The binder covered an exposed stretch of β-strands on the juvenile hormone acid O-methyltransferase-like protein of Acanthaster planci, a largely hydrophobic surface with charged edges. The 80-residue starting design paired two strands with the target's and laid a helix across the sheet.

Target sequence: MIAVARQSKAASNITYLIGDARDVGDNPDWKGKFDKVVSFFVLHWIPFADQPRTLKGIVRCLKPGGEGLVIVDKDNEGLELPTAANLYVKNHEKWGEFVKGYESPVYMWNQSIPDTVQLLKTFGCSSATCEIKTKELRMSEVQTKLFLRTSLGEMPLIPAVEHEAFLDDLWQWAVSHYQTKAPERGYICLLIESVVIHFRK

Starting binder: MRKSEDDFLMDAFDEFMENDEDDDPFDFSVGLVRIKFEDPDSDDDDDEDYIERDFMFIAPRRPDKEFVREEFTKFLRRRR

In silico complex, binder last:
Amino acid sequence: MIAVARQSKAASNITYLIGDARDVGDNPDWKGKFDKVVSFFVLHWIPFADQPRTLKGIVRCLKPGGEGLVIVDKDNEGLELPTAANLYVKNHEKWGEFVKGYESPVYMWNQSIPDTVQLLKTFGCSSATCEIKTKELRMSEVQTKLFLRTSLGEMPLIPAVEHEAFLDDLWQWAVSHYQTKAPERGYICLLIESVVIHFRK
Amino acid sequence: MRKSEDDFLMDAFDEFMENDEDDDPFDFSVGLVRIKFEDPDSDDDDDEDYIERDFMFIAPRRPDKEFVREEFTKFLRRRR
Repeated sequence: MIAVARQSKAASNITYLIGDARDVGDNPDWKGKFDKVVSFFVLHWIPFADQPRTLKGIVRCLKPGGEGLVIVDKDNEGLELPTAANLYVKNHEKWGEFVKGYESPVYMWNQSIPDTVQLLKTFGCSSATCEIKTKELRMSEVQTKLFLRTSLGEMPLIPAVEHEAFLDDLWQWAVSHYQTKAPERGYICLLIESVVIHFRK
Repeated sequence: MRKSEDDFLMDAFDEFMENDEDDDPFDFSVGLVRIKFEDPDSDDDDDEDYIERDFMFIAPRRPDKEFVREEFTKFLRRRR
């Protein structure tokens, strides 16, 4: 279930709404209504089975000749820090016992560029492009632990008294897993991949 | 000079992206924007000769704002 909290801001030309992104294409007031629709980092929160329907719904909201932009996190062969950490924790002799049954709510985009373009054409787009954008991210021990503490869904399952030891272990694992260039500096280097999809209906 | 369509959309984007955050990773906002601008092809002096455009933004509360802004700028500048 996806819930959107409506917030009132002093914004005279923006109307904020509550809704499930999977259902945007089902609103009769929005069908064929928009000149442009953009979606930023939404689809990877949507289960794989619902991702095509969500993208189709976005296309359905466009007027003929309308344009869309979708940006979504890409599966980089499991090398994403949260994904790799989930796997490490699950298989860990000690930590694994606490996180049995945990399932990540993240569904990184896993379709190829040609398949992504074809999917949009199947949904009625006259043209589509799909690009992969790669960003290098350099993270210190402090930054890495803060990211993991705030981003890992497993954290609440680990006893609070163990959190510092857990994060220390995760840091040591990350140093080994990502093979820092300057270990005396205490940084890891990550590649973050995103998919940027442009289409015209 | 009057604002262009792209200028209005960048203002709406910047305002949408500054919306307050919710800590729930499943939270996202839908923003609907209607802009009006003078028809650049109009030859007459009609005071009501405006074009309306409708836009929809869908984003979580905490996207990478600089990356998204760069890609949105490129998206607006595509001419086809």

All structures and binding effects were computed, not measured. Each candidate was built on and compared with the incumbent, the best design so far. Substitutions are in the binder, and the contact partners named are the target's.

## Candidate 1

Leucine 32 to aspartate, glutamate 71 to tryptophan and lysine 74 to serine were combined. The leucine had touched Leu17, Trp30 and Phe34, the glutamate Ile71 and Val196, and the lysine lay near Lys133. Predicted binding worsened. No reliable pose emerged, leaving the cause unresolved.

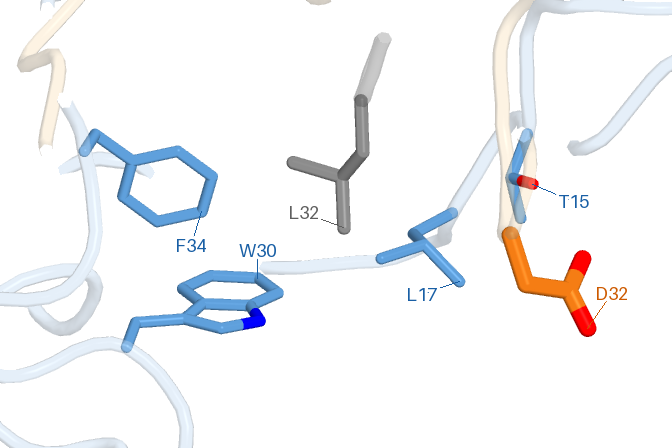
Leucine 32 to aspartate, overlaid on the earlier pose, with the old side chain gray, the new one orange and target Thr15, Leu17, Trp30 and Phe34 blue. Throughout, dashed lines are the polar contacts of just the one model drawn; the discussion ignores those that don't recur across predictions.

## Candidate 2

Asparagine 19 to tyrosine, beside Tyr16, accompanied methionine 56 to leucine, against Trp30, Phe34 and Val37. The pair left the modelled hold about as it was. Both kept those partners, suggesting that leucine could fill methionine's hydrophobic site. The incumbent stayed.

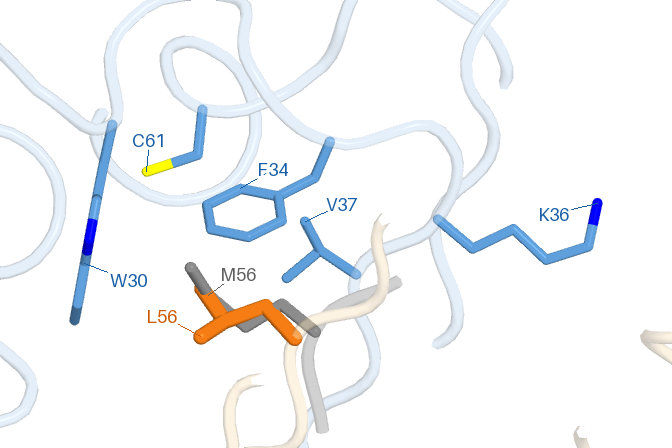
Methionine 56 to leucine, near target Trp30, Phe34 and Val37.

## Candidate 3

Phenylalanine 57 to valine and phenylalanine 75 to tyrosine altered two rings touching Val38, the latter also reaching Lys36, Glu67, Gly68, Leu69 and His198. The model estimated that they diminished binding. It could not place the binder confidently; either a smaller side chain or an added hydroxyl may have disturbed the packing.

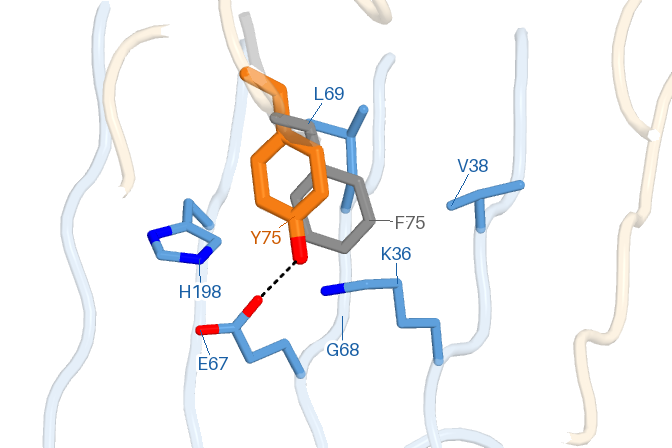
Phenylalanine 75 to tyrosine, among target Lys36, Val38, Leu69 and His198.

## Candidate 4

Phenylalanine 8 to leucine, aspartate 54 to proline and proline 60 to arginine came together. Position 8 had no steady partner, the aspartate lay against Phe34 and close to Asp35, and the proline touched Phe41. Grafting them onto the incumbent improved its predicted grip, and all were carried forward.

Binder Pro54 gave up a hydrogen bond to Asp35 but removed a like-charge pairing. Binder Arg60 reached Trp45 and formed a backbone hydrogen bond with Phe40, plausibly because it offered the amide hydrogen that proline lacks. Either could explain the gain; position 8 still had no partner.

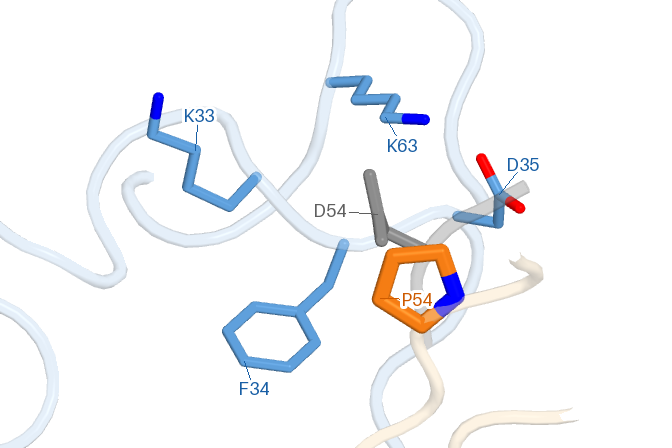
Aspartate 54 to proline, beside target Phe34 and Asp35.

## Candidate 5

Lysine 3 to glutamate, leucine 8 to valine and aspartate 49 to glycine affected residues without steady target contacts. In summary, the predicted change was neutral, and none was kept. The valine only grazed Asn13, consistent with peripheral roles for these positions.

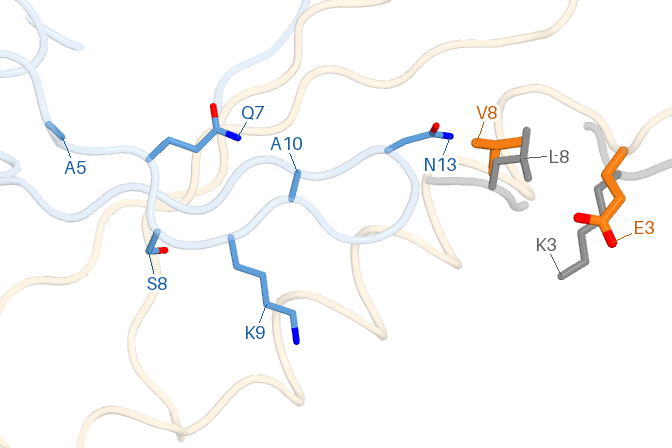
Leucine 8 to valine and lysine 3 to glutamate, with target Ser8, Lys9 and Asn13.

## Candidate 6

Asparagine 19 to tyrosine was paired with proline 54 to alanine. The asparagine had brushed Tyr16, while the proline touched Phe34 and paired with the Asp35 backbone. Predicted binding improved, and both entered the incumbent.

The tyrosine found no steady partner. The alanine restored the additional hydrogen bond to Asp35 without aspartate's charge, making it the likelier, though not isolated, contributor.

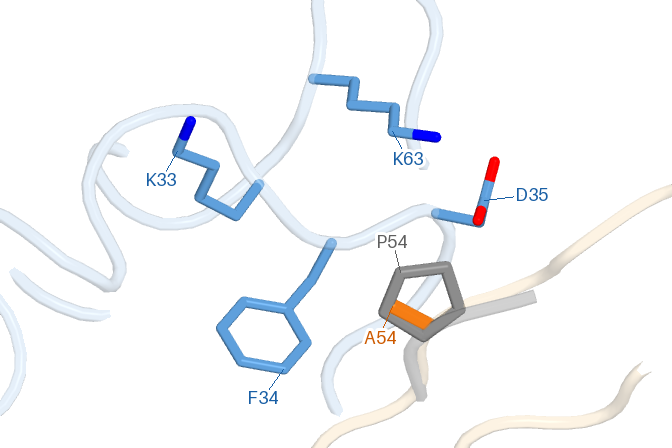
Proline 54 to alanine, beside target Phe34 and Asp35.

## Candidate 7

Tyrosine 19 to glutamate and arginine 79 to glutamate, at positions without steady partners, joined arginine 53 to glycine, which had rested against Asp35. They left the modelled hold looser. The glycine scarcely reached Asp35, and binder Glu79 only brushed Arg200. Losing a positive side chain beside Asp35, and loosening the strand with glycine, may have been costly.

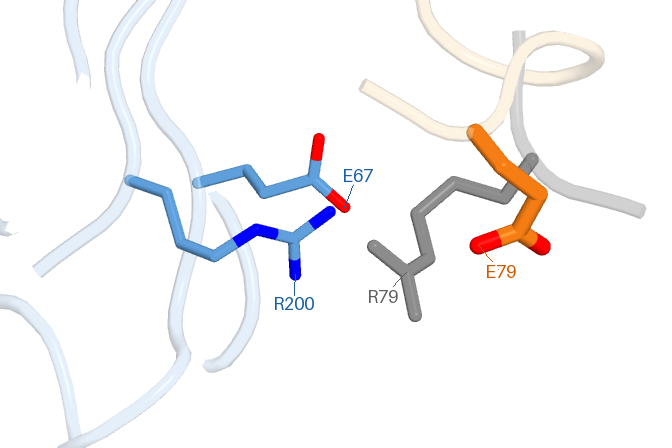
Arginine 79 to glutamate, near target Glu67 and Arg200.

## Candidate 8

Glutamate 15 to alanine and methionine 17 to glutamine changed first-helix residues that touched Ile14 and Phe40, respectively. The model estimated weaker binding. The alanine made only glancing contacts and the glutamine no steady ones, so the helix had probably lost useful packing.

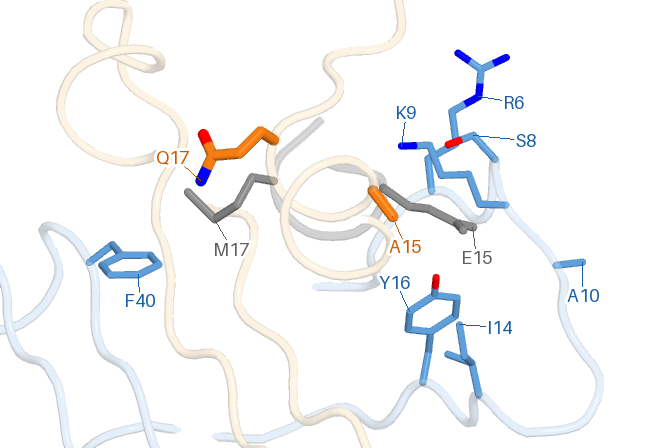
Glutamate 15 to alanine and methionine 17 to glutamine, with target Ile14, Tyr16 and Phe40.

## Candidate 9

Phenylalanine 16 to glutamine, glutamate 18 to glycine and phenylalanine 72 to methionine were combined. The first ring had covered Ile14 and Tyr16, the second Val38 and Phe40, and the glutamate had no steady partner. Adding them greatly loosened the predicted grip. The methionine kept both partners, but the glutamine only skimmed Tyr16, pointing to position 16 as a likely cause.

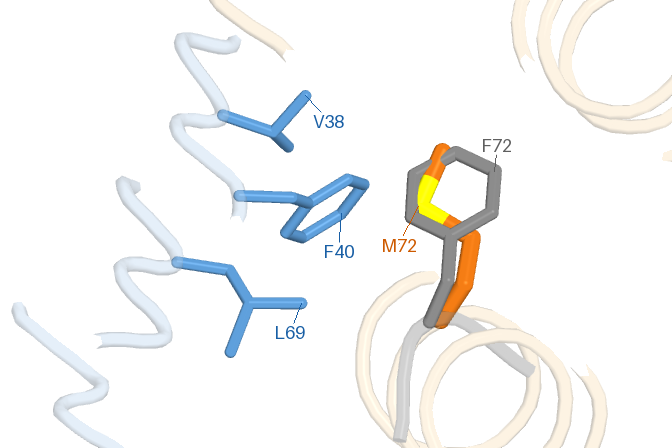
Phenylalanine 72 to methionine, against target Val38, Phe40 and Leu69.

## Candidate 10

Arginine 34 to tyrosine, which had grazed Asn13, accompanied methionine 56 to histidine and phenylalanine 57 to methionine. The latter positions had touched the Trp30, Phe34 and Val37 cluster and Val38, respectively. The predicted result was a large setback.

The pose shifted: the histidine moved to Val38, the new methionine to Ala21 and Val42, and the tyrosine to Phe34. The strand appeared to have slipped register, perhaps because polar histidine suited the hydrophobic cluster poorly.

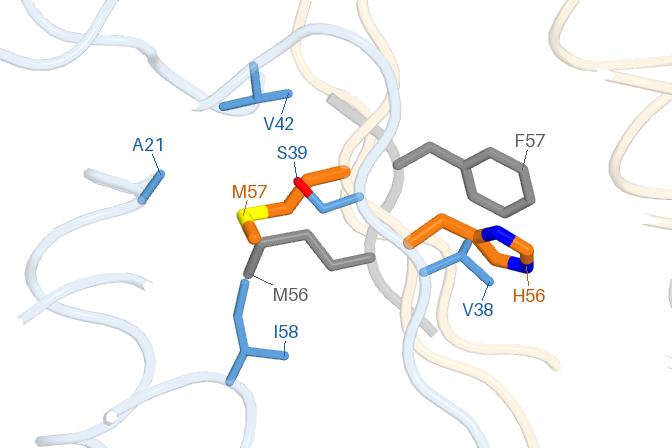
Methionine 56 to histidine and phenylalanine 57 to methionine, with the old binder overlaid on the new pose, near target Ala21, Val38 and Val42.

## Candidate 11

Leucine 32 to aspartate, against Leu17, Trp30 and Phe34, was paired with arginine 53 to tyrosine, against Asp35. Predicted binding worsened sharply. The aspartate kept the backbone bond with Thr15 but lost Trp30, and the tyrosine still touched Asp35. A short charged side chain among hydrophobic neighbors, or the lost positive charge at 53, could have been responsible.

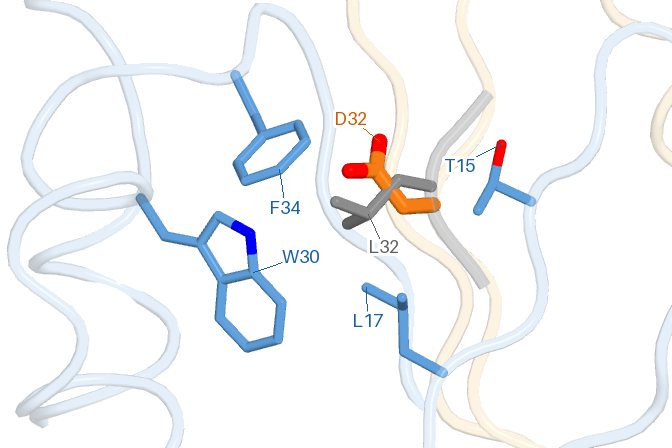
Leucine 32 to aspartate, with target Thr15, Leu17, Trp30 and Phe34.

## Candidate 12

Leucine 32 to glutamate and methionine 56 to leucine, both touching Trp30 and Phe34, joined proline 63 to valine, then against Phe147. They left the modelled hold tighter, and all were carried forward.

The glutamate retained Thr15 and Phe34 but lost Leu17 and Trp30; its greater length may have kept its charge more exposed than aspartate's. The leucine preserved methionine's contacts. The valine met Phe41, and neighboring binder Asp64 gained a salt bridge with Lys135. Since leucine 56 had appeared in a neutral candidate, the loop change was a plausible source of the gain.

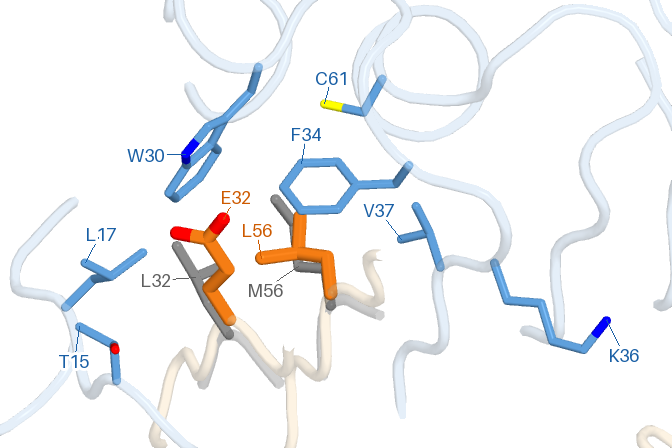
Methionine 56 to leucine and leucine 32 to glutamate, around target Trp30, Phe34 and Val37.

## Candidate 13

Alanine 54 to proline and phenylalanine 55 to tyrosine altered residues touching Phe34 and Asp35, and Lys36, respectively. The model estimated diminished binding. The tyrosine kept its partner, whereas the proline again forfeited a hydrogen bond to Asp35, supporting the inference that a free backbone amide helped here.

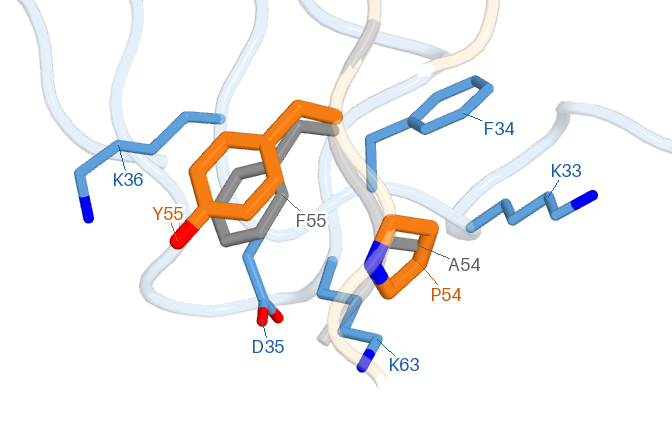
Alanine 54 to proline and phenylalanine 55 to tyrosine, along target Phe34, Asp35 and Lys36.

## Candidate 14

Arginine 62 to asparagine and arginine 79 to serine replaced residues with no steady partners. They left the predicted grip essentially unchanged and were not kept. The serine hydrogen-bonded to Glu67, while binder Arg78 traded its bond to His198 for a salt bridge with Glu131, changes that apparently brought no net benefit.

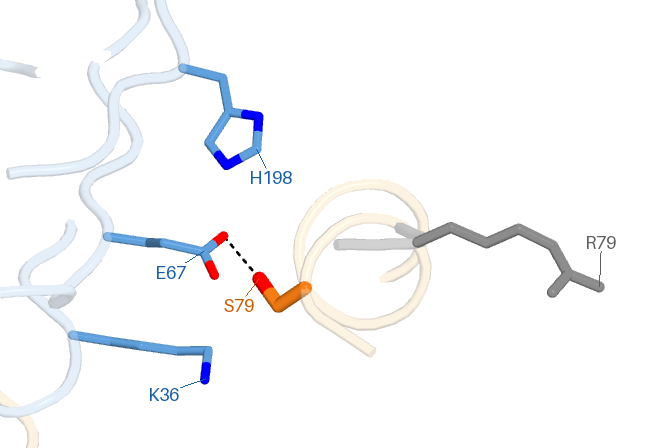
Arginine 79 to serine, with the old binder overlaid on the new pose, near target Lys36, Glu67 and His198.

## Candidate 15

Phenylalanine 16 to arginine removed the ring lying on Ile14 and Tyr16, and valine 30 to leucine enlarged a residue touching Ala3, Leu17 and Trp30. Overall, this was a large predicted setback. The pose moved, the arginine only brushed Tyr16, and the leucine kept Leu17 but exchanged its other partners for Gly19. Lost aromatic packing again seemed likely, though the leucine may have contributed.

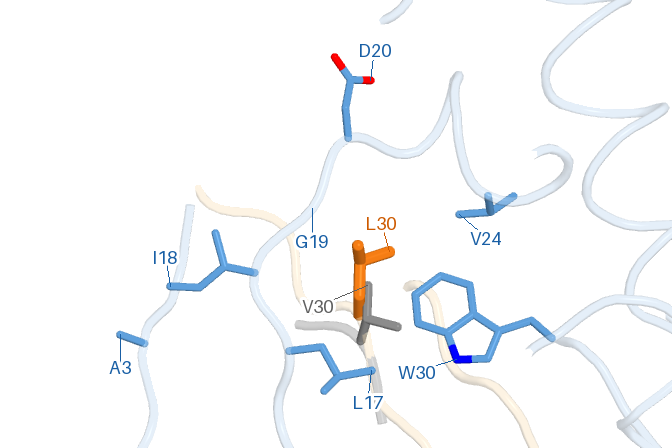
Valine 30 to leucine, among target Ala3, Leu17, Gly19 and Trp30.

## Final design

Candidate 12 was the best overall, with a confidently modelled interface and far better predicted binding than the start. It carried binder Leu8, Tyr19, Glu32, Ala54, Leu56, Arg60 and Val63.

Final binder: MRKSEDDLLMDAFDEFMEYDEDDDPFDFSVGEVRIKFEDPDSDDDDDEDYIERAFLFIARRRVDKEFVREEFTKFLRRRR

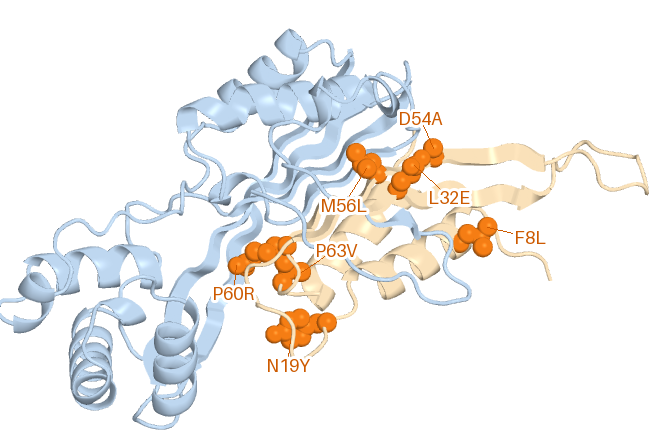
The final complex, with the target pale blue, the binder pale orange and side chains differing from the start as orange spheres.

## What the predictions favored

The predictions favored intact backbone pairing of binder residues 30 to 34 with target Asn13 to Leu17, and of 54 to 60 with target Asp35 to Phe40. Alanine at 54 and arginine at 60 supplied backbone amides that proline could not. Hydrophobic binder residues carried the packing: Phe16 on Ile14 and Tyr16, Met17 on Phe40, Val30 and leucine or methionine 56 near Trp30, Val63 on Phe41, and Phe57, Phe72 and Phe75 around Val38. At the edges, the best design placed binder Arg53 by Asp35 and binder Asp64 by Lys135.

Although substitutions were never tested singly, the predictions argued against polar residues at binder positions 16, 17 and 56, acid or proline at 54, replacing arginine 53 or phenylalanine 57, and aspartate at 32, where glutamate was accommodated.